# Designing a minibinder for a PLAT domain-containing protein

The target is a PLAT domain-containing protein from Nocardiaceae.

Target sequence: MSHIRGMLVELQTHSESGSGTDDHLYIGIFGTDGGREFPLDSPSDDFEAGSHITYVLGETPASQPDWRRPNFSEPGGRCDPAGLGIDLDSVQQVYIRKQARGFTTSDDDAYQLDLVRVILQAGNESRAFILPTTGAKGLWLGNEFGHQAWLRVLGVNPPA

Starting binder: MSLKEKLEKLAKKQEKKGFKASIKIDEDGDLVLVLATKDLKKFQNQIKQIMGIDQKKYELVGIEYKKKVQSFFLTYKEKKQ

In silico complex, binder last:
């Protein structure tokens, strides 16, 4: 069994005006060994309409132009997936969650996503989770739509 | 109603669902709801309900399960009045 050492999050925001968000996005990873949420916010302008960014957490370097490292997710950082100490095979739930900033109940910066794909990395093994097909309009996250979406597993190595 | 009072109500709801709940303040001054359980399958079901909490009233900045204390830590930010 291999512990998770890194994570890639491919995120495509729909390209219509108003599709992006200034709200925070998190990836949640949970299973039989526990888990946590990982913030995706970086020093850049994140989650803009029409953007297609891969967020890179942990040991894999952010080596391409459309890759970004979320805050504190460098190796050894407090958001480094390797610090979680969980096995790849223990993961059962992966989701994306939008959190509104502050407590103003009327402020909803709804977010329209086209694609989210999470690749969990554990040495020579990896496992991919993807948002199920949403159609041409993507999936809205917000007060009217719900703030989370659950991903399905795709690239599963056979269990032992 | 203050964020702390809101979290106290949420803690009571989670106790009715079988968690041992408490509230802490972390080193940054943020409020932390702690839900102790050994039953991770119960948490998997509950995480969906926790996500259903009206986020426009609370700023939830993260969730972590710490195996050493068999507890979920939900960190809420107290930012506005």
């Amino acid at each position: 069994m291999s512990h998770i050492r890194g994570m890639l999050v491919e995120l495509q925001t729909h390209s219509e005006s108003g599709s992006g968000t200034d709200d925070h996005l998190y990836i949640g990873i949970f299973g039989t060994d526990g888990g946590r949420e990982f913030p995706l916010d970086s020093p850049s302008d994140d989650f803009e309409a029409g953007s297609h960014i891969t967020y890179v957490l942990g040991e894999t370097p952010a080596s391409q132009p459309d890759w970004r490292r979320p805050n504190f997710s460098e190796p050894g950082g407090r958001c480094d997936p390797a610090g979680l100490g969980i096995d790849l095979d223990s993961v059962q739930q992966v989701y994306i969650r939008k959190q509104a900033r502050g407590f103003t109940t009327s402020d909803d910066d709804a977010y329209q996503l086209d694609l989210v794909r999470v690749i969990l990395q554990a040495g020579n093994e990896s496992r991919a989770f993807i948002l199920p097909t949403t159609g041409a309009k993507g999936l809205w996250l917000g007060n009217e739509f719900g703030h989370q979406a659950w991903l399905r597993v795709l690239g599963v190595n056979p269990p032992a | 109603m203050s964020l702390k009072e809101k979290l106290e109500k949420l803690a009571k709801k989670q106790e009715k669902k079988g968690f041992k709940a408490s509230i802490k303040i972390d080193e940054d001054g943020d409020l932390v709801l702690v839900l102790a359980t050994k039953d991770l399958k119960k948490f998997q079901n509950q995480i969906k309900q926790i996500m259903g909490i009206d986020q426009k009233k609370y700023e939830l900045v993260g969730i972590e399960y710490k195996k050493k204390v068999q507890s979920f830590f939900l960190t809420y930010k107290e930012k506005k009045q």

Every structure and binding effect here is computed rather than measured.

## Round 1

Problem: Should we prioritize the binder swaps K56N and E59K?

Solution: Yes, predicted binding rises. In a binder loop, Lys56 rests against target Thr105; Asn56 keeps that contact and hydrogen-bonds to Asn143 and the Thr104 backbone. On binder strand 3, Glu59 meets only target Gln99, whereas Lys59 also lies along Arg101, Gly102 and Phe103, bonding to the Arg101 backbone. Either swap could be responsible. Both enter the template, the best design so far, on which each round builds.

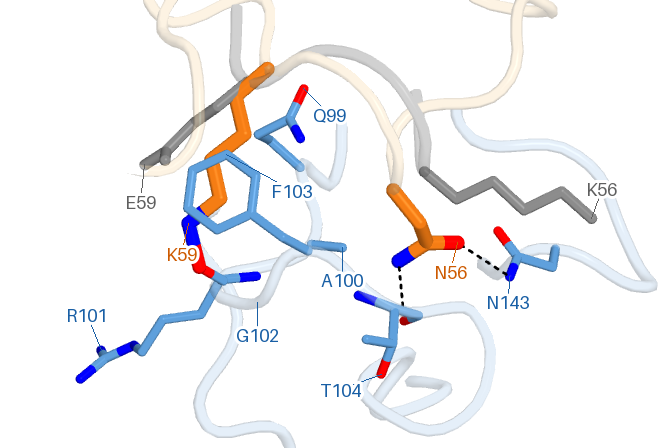
K56N and E59K near target Gln99 to Thr104 and Asn143, with old side chains gray, new ones orange and target residues blue. The close-ups each come from a single predicted structure, whose polar contacts are dashed; a bond that most other predictions lack is treated as absent in the text.

## Round 2

Problem: How do I47N and K59E together affect affinity?

Solution: Predicted affinity drops sharply, and the template stays. Binder Ile47, on helix 2, only grazes target Tyr95, while Lys59 lines the target loop around Arg101. The variant cannot be placed reliably. Losing the lysine's contacts may hurt, but the swaps cannot be judged separately.

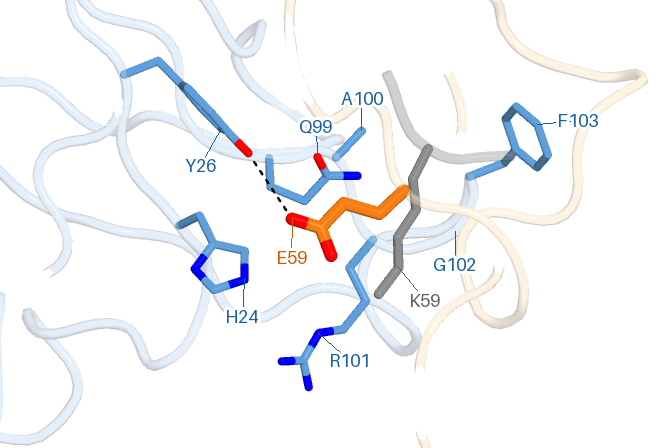
K59E beside target His24, Tyr26 and Gln99 to Phe103.

## Round 3

Problem: How does the M51N variant bind compared with the template?

Solution: It is predicted to bind far more weakly, so we discard it. Met51, on binder helix 2, nestles against target Tyr95, Arg97 and Gln148. The shorter, polar asparagine finds no lasting partner. The binder shifts, gaining contacts along helix 2 but losing some at Gln55 and Asn56, which suggests that methionine helps seat it.

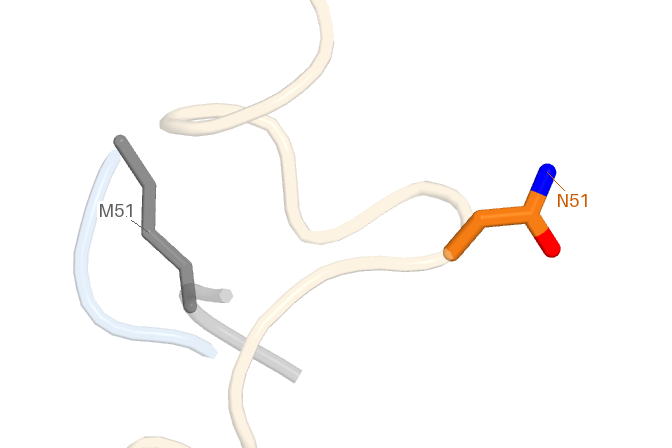
M51N, with the old binder overlaid on the new pose and no target residue near enough to draw.

## Round 4

Problem: What is your call on L60F: keep, cut or indifferent?

Solution: Cut; modelled binding is much worse. Leu60, on binder strand 3, leans on target Arg97 and hydrogen-bonds through its backbone to Arg97 and Gln99. Phenylalanine yields no trustworthy complex, perhaps because its ring keeps the strand from lying close enough for those bonds.

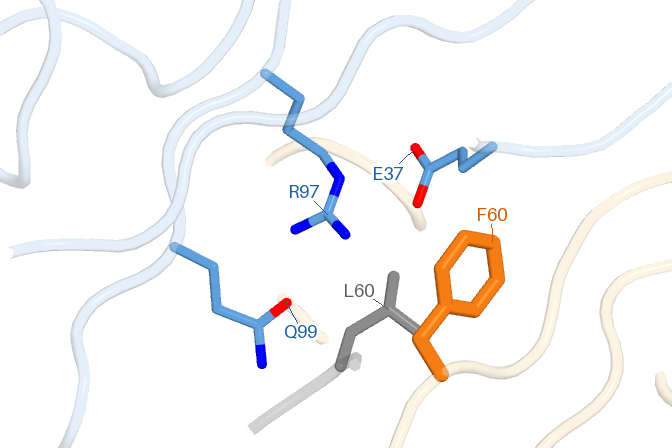
L60F with target Glu37, Arg97 and Gln99.

## Round 5

Problem: Would K41A with L60N count as affinity maturation?

Solution: No, the pair severely erodes predicted affinity and is dropped. Binder Lys41, on helix 2, merely brushes target Gln93, so losing Leu60's nonpolar contact with target Arg97 seems the likelier cause. The variant's placement is too uncertain to check this.

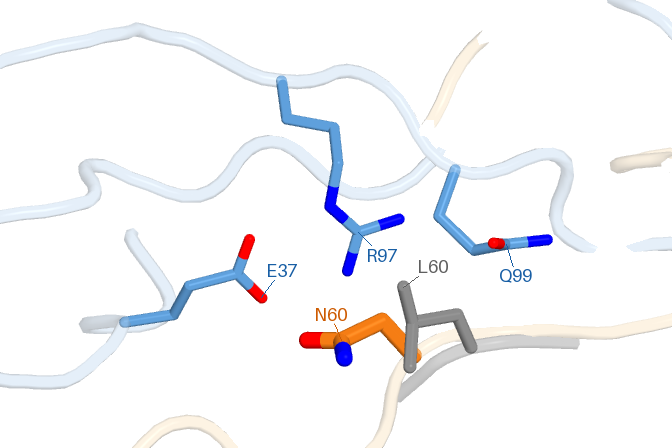
L60N overlaid on the earlier pose, near target Glu37, Arg97 and Gln99.

## Round 6

Problem: Do I63D and K67N loosen the binder's hold?

Solution: Yes, the predicted hold is greatly reduced, and the template stands. Ile63, on binder strand 3, sits against target Phe30 and Glu37, pairing backbones with the latter; binder Lys67, in a loop, skims target Asp33. No dependable arrangement emerges for the variant. Aspartate plausibly suits neither an aromatic nor an acidic neighbor, though K67N may contribute.

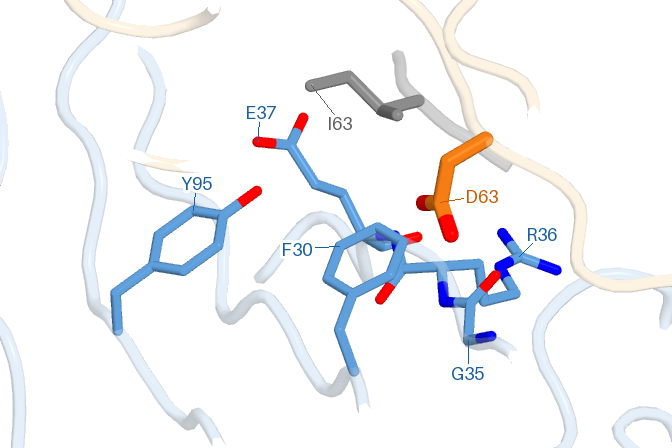
I63D overlaid on the earlier pose, near target Phe30, Glu37 and Tyr95.

## Round 7

Problem: Does E78I deserve priority among binders to make?

Solution: No, computed binding falls steeply, so we leave it out. Glu78, on binder strand 4, has only glancing contact with target Phe103, yet the isoleucine variant has no convincing binding mode. The contacts do not explain so large a loss.

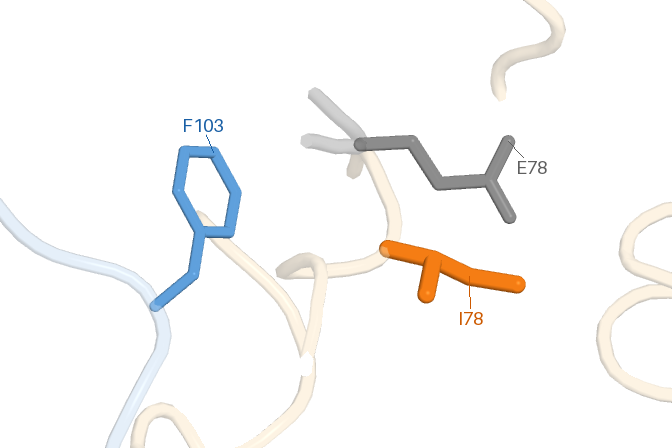
E78I overlaid on the earlier pose, beside target Phe103.

## Round 8

Problem: What does N56H do to affinity?

Solution: It has no discernible predicted effect, so binder Asn56 stays. Histidine likewise bonds to target Asn143 and the Thr104 backbone, adds a bond to the Gly102 backbone, and reaches Phe103, Asp107 and Asp108. Both side chains seem to suit this polar site, and the extra contacts bring no evident gain.

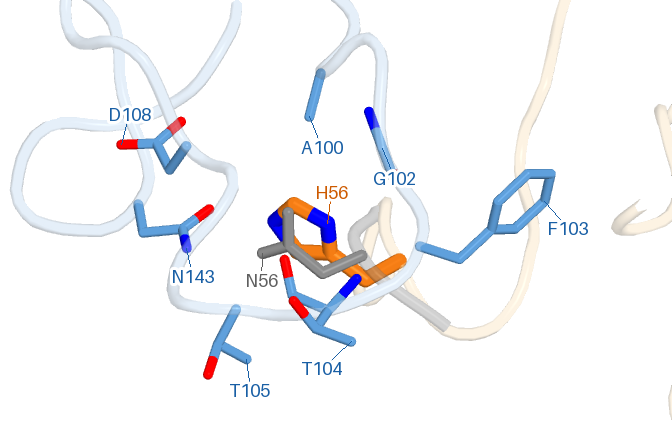
N56H among target Gly102 to Thr105, Asp108 and Asn143.

## Round 9

Problem: How does a binder carrying K59R and E78V compare with the template?

Solution: It is expected to bind much more weakly and is set aside. Binder Lys59 and, faintly, Glu78 both meet target Phe103; where their replacements sit is unresolved. Arginine's broader tip might fit poorly, but round 7 shows that replacing Glu78 can be costly by itself.

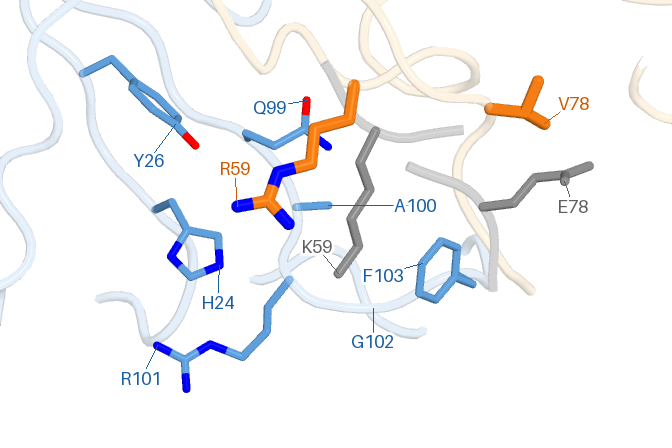
K59R and E78V overlaid on the earlier pose, near target His24, Tyr26 and Gln99 to Phe103.

## Round 10

Problem: Keep, cut or indifferent on N56K with Y58F?

Solution: Cut; predicted binding worsens greatly, leaving no reliable complex to inspect. Returning binder position 56 to lysine may forfeit the hydrogen bonds to target Thr104 and Asn143. Tyr58, on binder strand 3, hardly reaches target Gln99, but losing its hydroxyl could also matter.

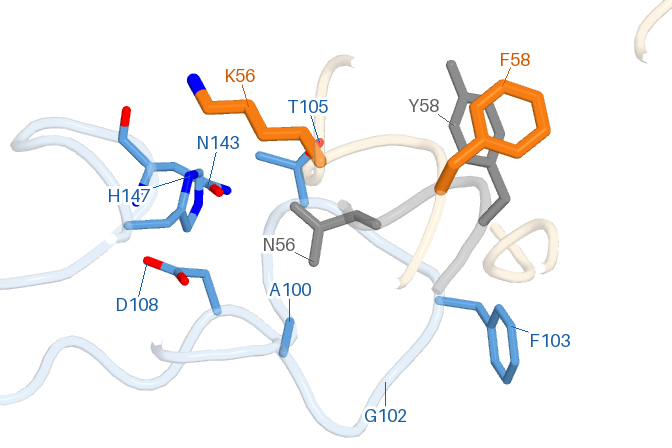
N56K and Y58F overlaid on the earlier pose, near target Phe103, Thr105, Asn143 and His147.

## Round 11

Problem: Is I47H with L60K an affinity-maturing change?

Solution: No, modelled affinity erodes badly, and neither swap is kept. Binder Ile47 lightly meets target Tyr95 and Leu60 rests on target Arg97, while the variant's contacts are uncertain. Lysine beside that arginine could cause charge repulsion, although the histidine may share the blame.

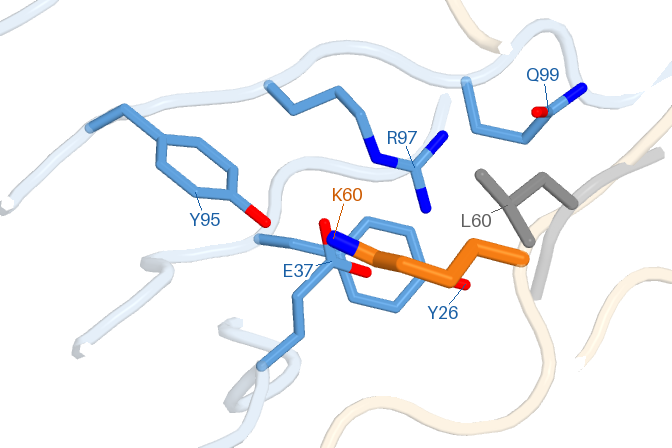
L60K overlaid on the earlier pose, near target Glu37, Tyr95, Arg97 and Gln99.

## Round 12

Problem: Do Q55L and K67R reduce the grip on the target?

Solution: Yes, the computed grip is far weaker, so the template is unchanged. Gln55, in a binder loop, bonds to the backbones of target Lys98 and Ala100 and touches Gln99 and His147. Leucine's side chain cannot hydrogen-bond, which may matter here. However, the variant has no credible placement, and K67R, near target Asp33, is not tested alone.

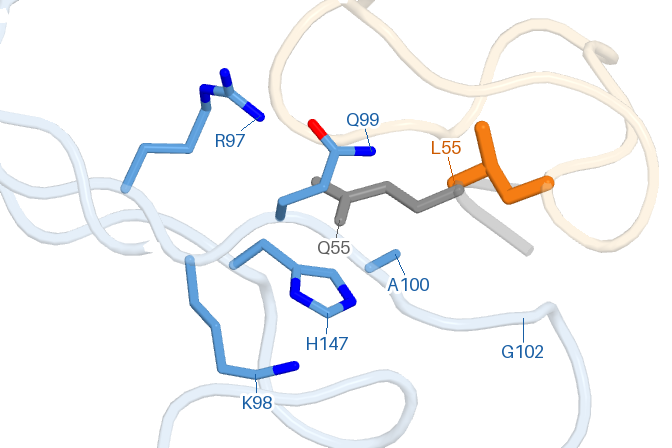
Q55L with target Arg97 to Ala100, Gly102 and His147.

## Round 13

Problem: Should we prioritize Q55R?

Solution: There is no particular reason to; predicted binding is about the same, and binder Gln55 remains. Arginine gives up the bonds to target Lys98, Gln99 and Ala100 but forms one with His147. Those particular bonds therefore seem replaceable, perhaps provided another polar contact compensates.

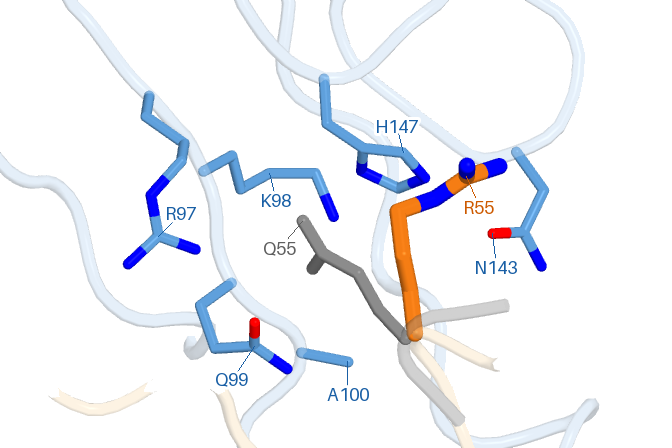
Q55R with target Arg97 to Ala100, Asn143 and His147.

## Round 14

Problem: What is the effect of I47M on affinity?

Solution: Predicted affinity increases, and this becomes the template. Where binder Ile47 only grazes target Tyr95, methionine settles against Tyr95, Gln148 and Trp150. Its longer, flexible chain apparently reaches a surface that branched isoleucine cannot.

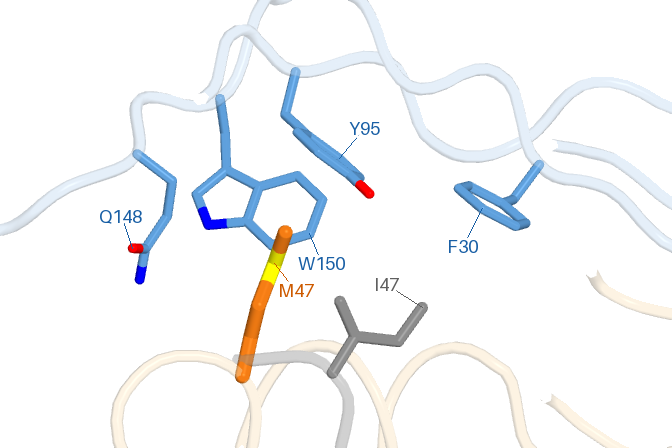
I47M with target Phe30, Tyr95, Gln148 and Trp150.

## Round 15

Problem: How does the variant with M47D and I63V bind relative to the template?

Solution: It is predicted to bind more tightly, and both swaps join the template. Binder Asp47 loses methionine's contact with target Tyr95 but hydrogen-bonds to Gln148 and Trp150, whose side chains offer donors suited to a carboxylate. Binder Val63 preserves isoleucine's contacts with target Phe30 and Glu37. Elsewhere, binder Phe43 gains target Trp150, binder Met51 leaves target Tyr95, and binder Asn56 trades a bond to target Thr104 for one to Thr105. Neither swap can claim the gain alone.

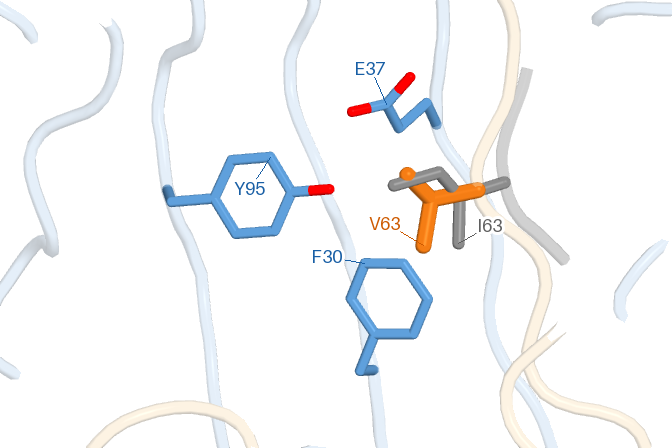
I63V with target Phe30, Glu37 and Tyr95.

## Round 16

Problem: On this template, is M51N a keep, a cut or a matter of indifference?

Solution: A cut; expected binding is much worse. Binder Met51 lies against target Gln148, whereas Asn51 meets His147. The binder also loses hydrogen bonds from Asp47 to target Gln148 and from Gln55 to target Gln99, suggesting that methionine supports its neighbors' contacts.

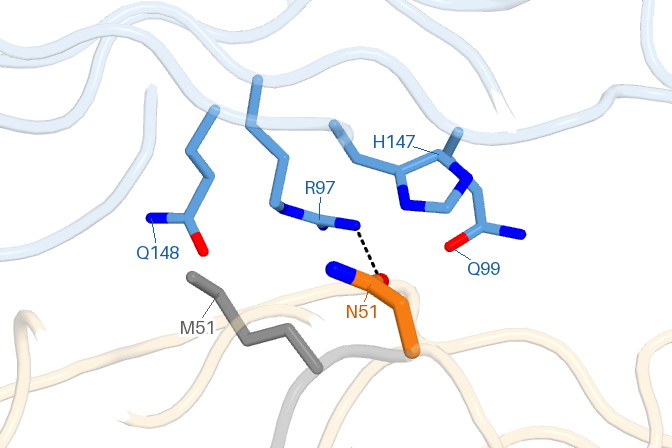
M51N, with the old binder overlaid on the new pose, near target Arg97, Gln99, His147 and Gln148.

## Round 17

Problem: Would M51N combined with E78V mature affinity?

Solution: No, predicted affinity erodes heavily, and the template stands. Binder position 51 loses target Gln148 without finding a stable replacement, while Val78, like the glutamate, just skims target Phe103. Binder Glu27 gains a salt bridge to target Arg78, but binder Leu40 loses target Phe30, Gly31 and Gln93. Given round 16, M51N could account for the drop.

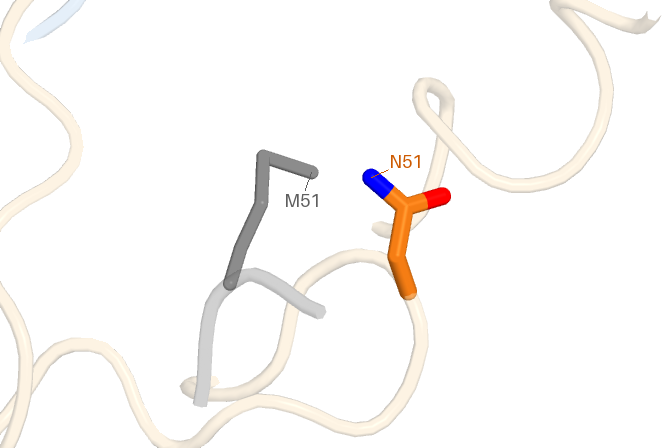
M51N, with the old binder superimposed on the new pose and no target residue within drawing range.

## What the predictions favor

The best design comes from round 15. It carries I47D, K56N, E59K and I63V relative to the start and is predicted to bind far better, with a confidently modelled interface.

Final binder: MSLKEKLEKLAKKQEKKGFKASIKIDEDGDLVLVLATKDLKKFQNQDKQIMGIDQNKYKLVGVEYKKKVQSFFLTYKEKKQ

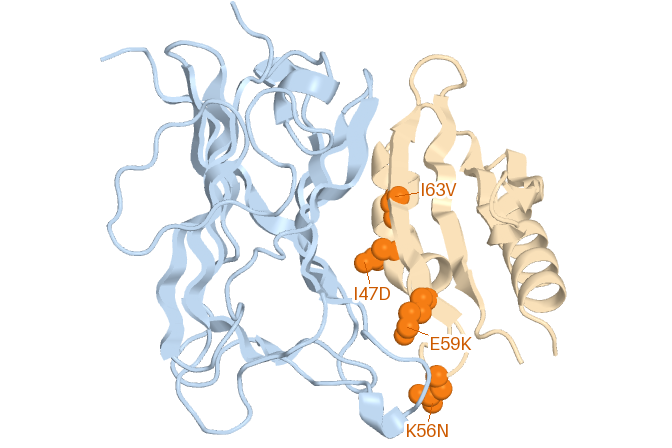
The final complex, with the target pale blue, the binder pale orange and side chains that differ from the start as orange spheres.

The predictions favor a binder whose strand 3 hydrogen-bonds through its backbone: Leu60 to target Arg97 and Gln99, Val63 to Glu37, and Tyr65 to Gly35. Leucine is preferred at 60, and valine or isoleucine at 63, which joins binder Leu40, Tyr65 and Phe72 around target Phe30.

On helix 2, they favor methionine at 51 and a residue at 47 that engages target Gln148 and Trp150, either methionine or, alongside Val63, aspartate. Facing the target's Gln99 to Thr105 stretch and His147, they favor hydrogen-bonding side chains: glutamine or arginine at 55, asparagine or histidine at 56, and lysine at 59.

They argue against asparagine at binder position 51, phenylalanine at 60 and isoleucine at 78, each costly alone. Polar residues at 60, aspartate at 63 and leucine at 55 also look worth avoiding, though that evidence comes only from paired swaps.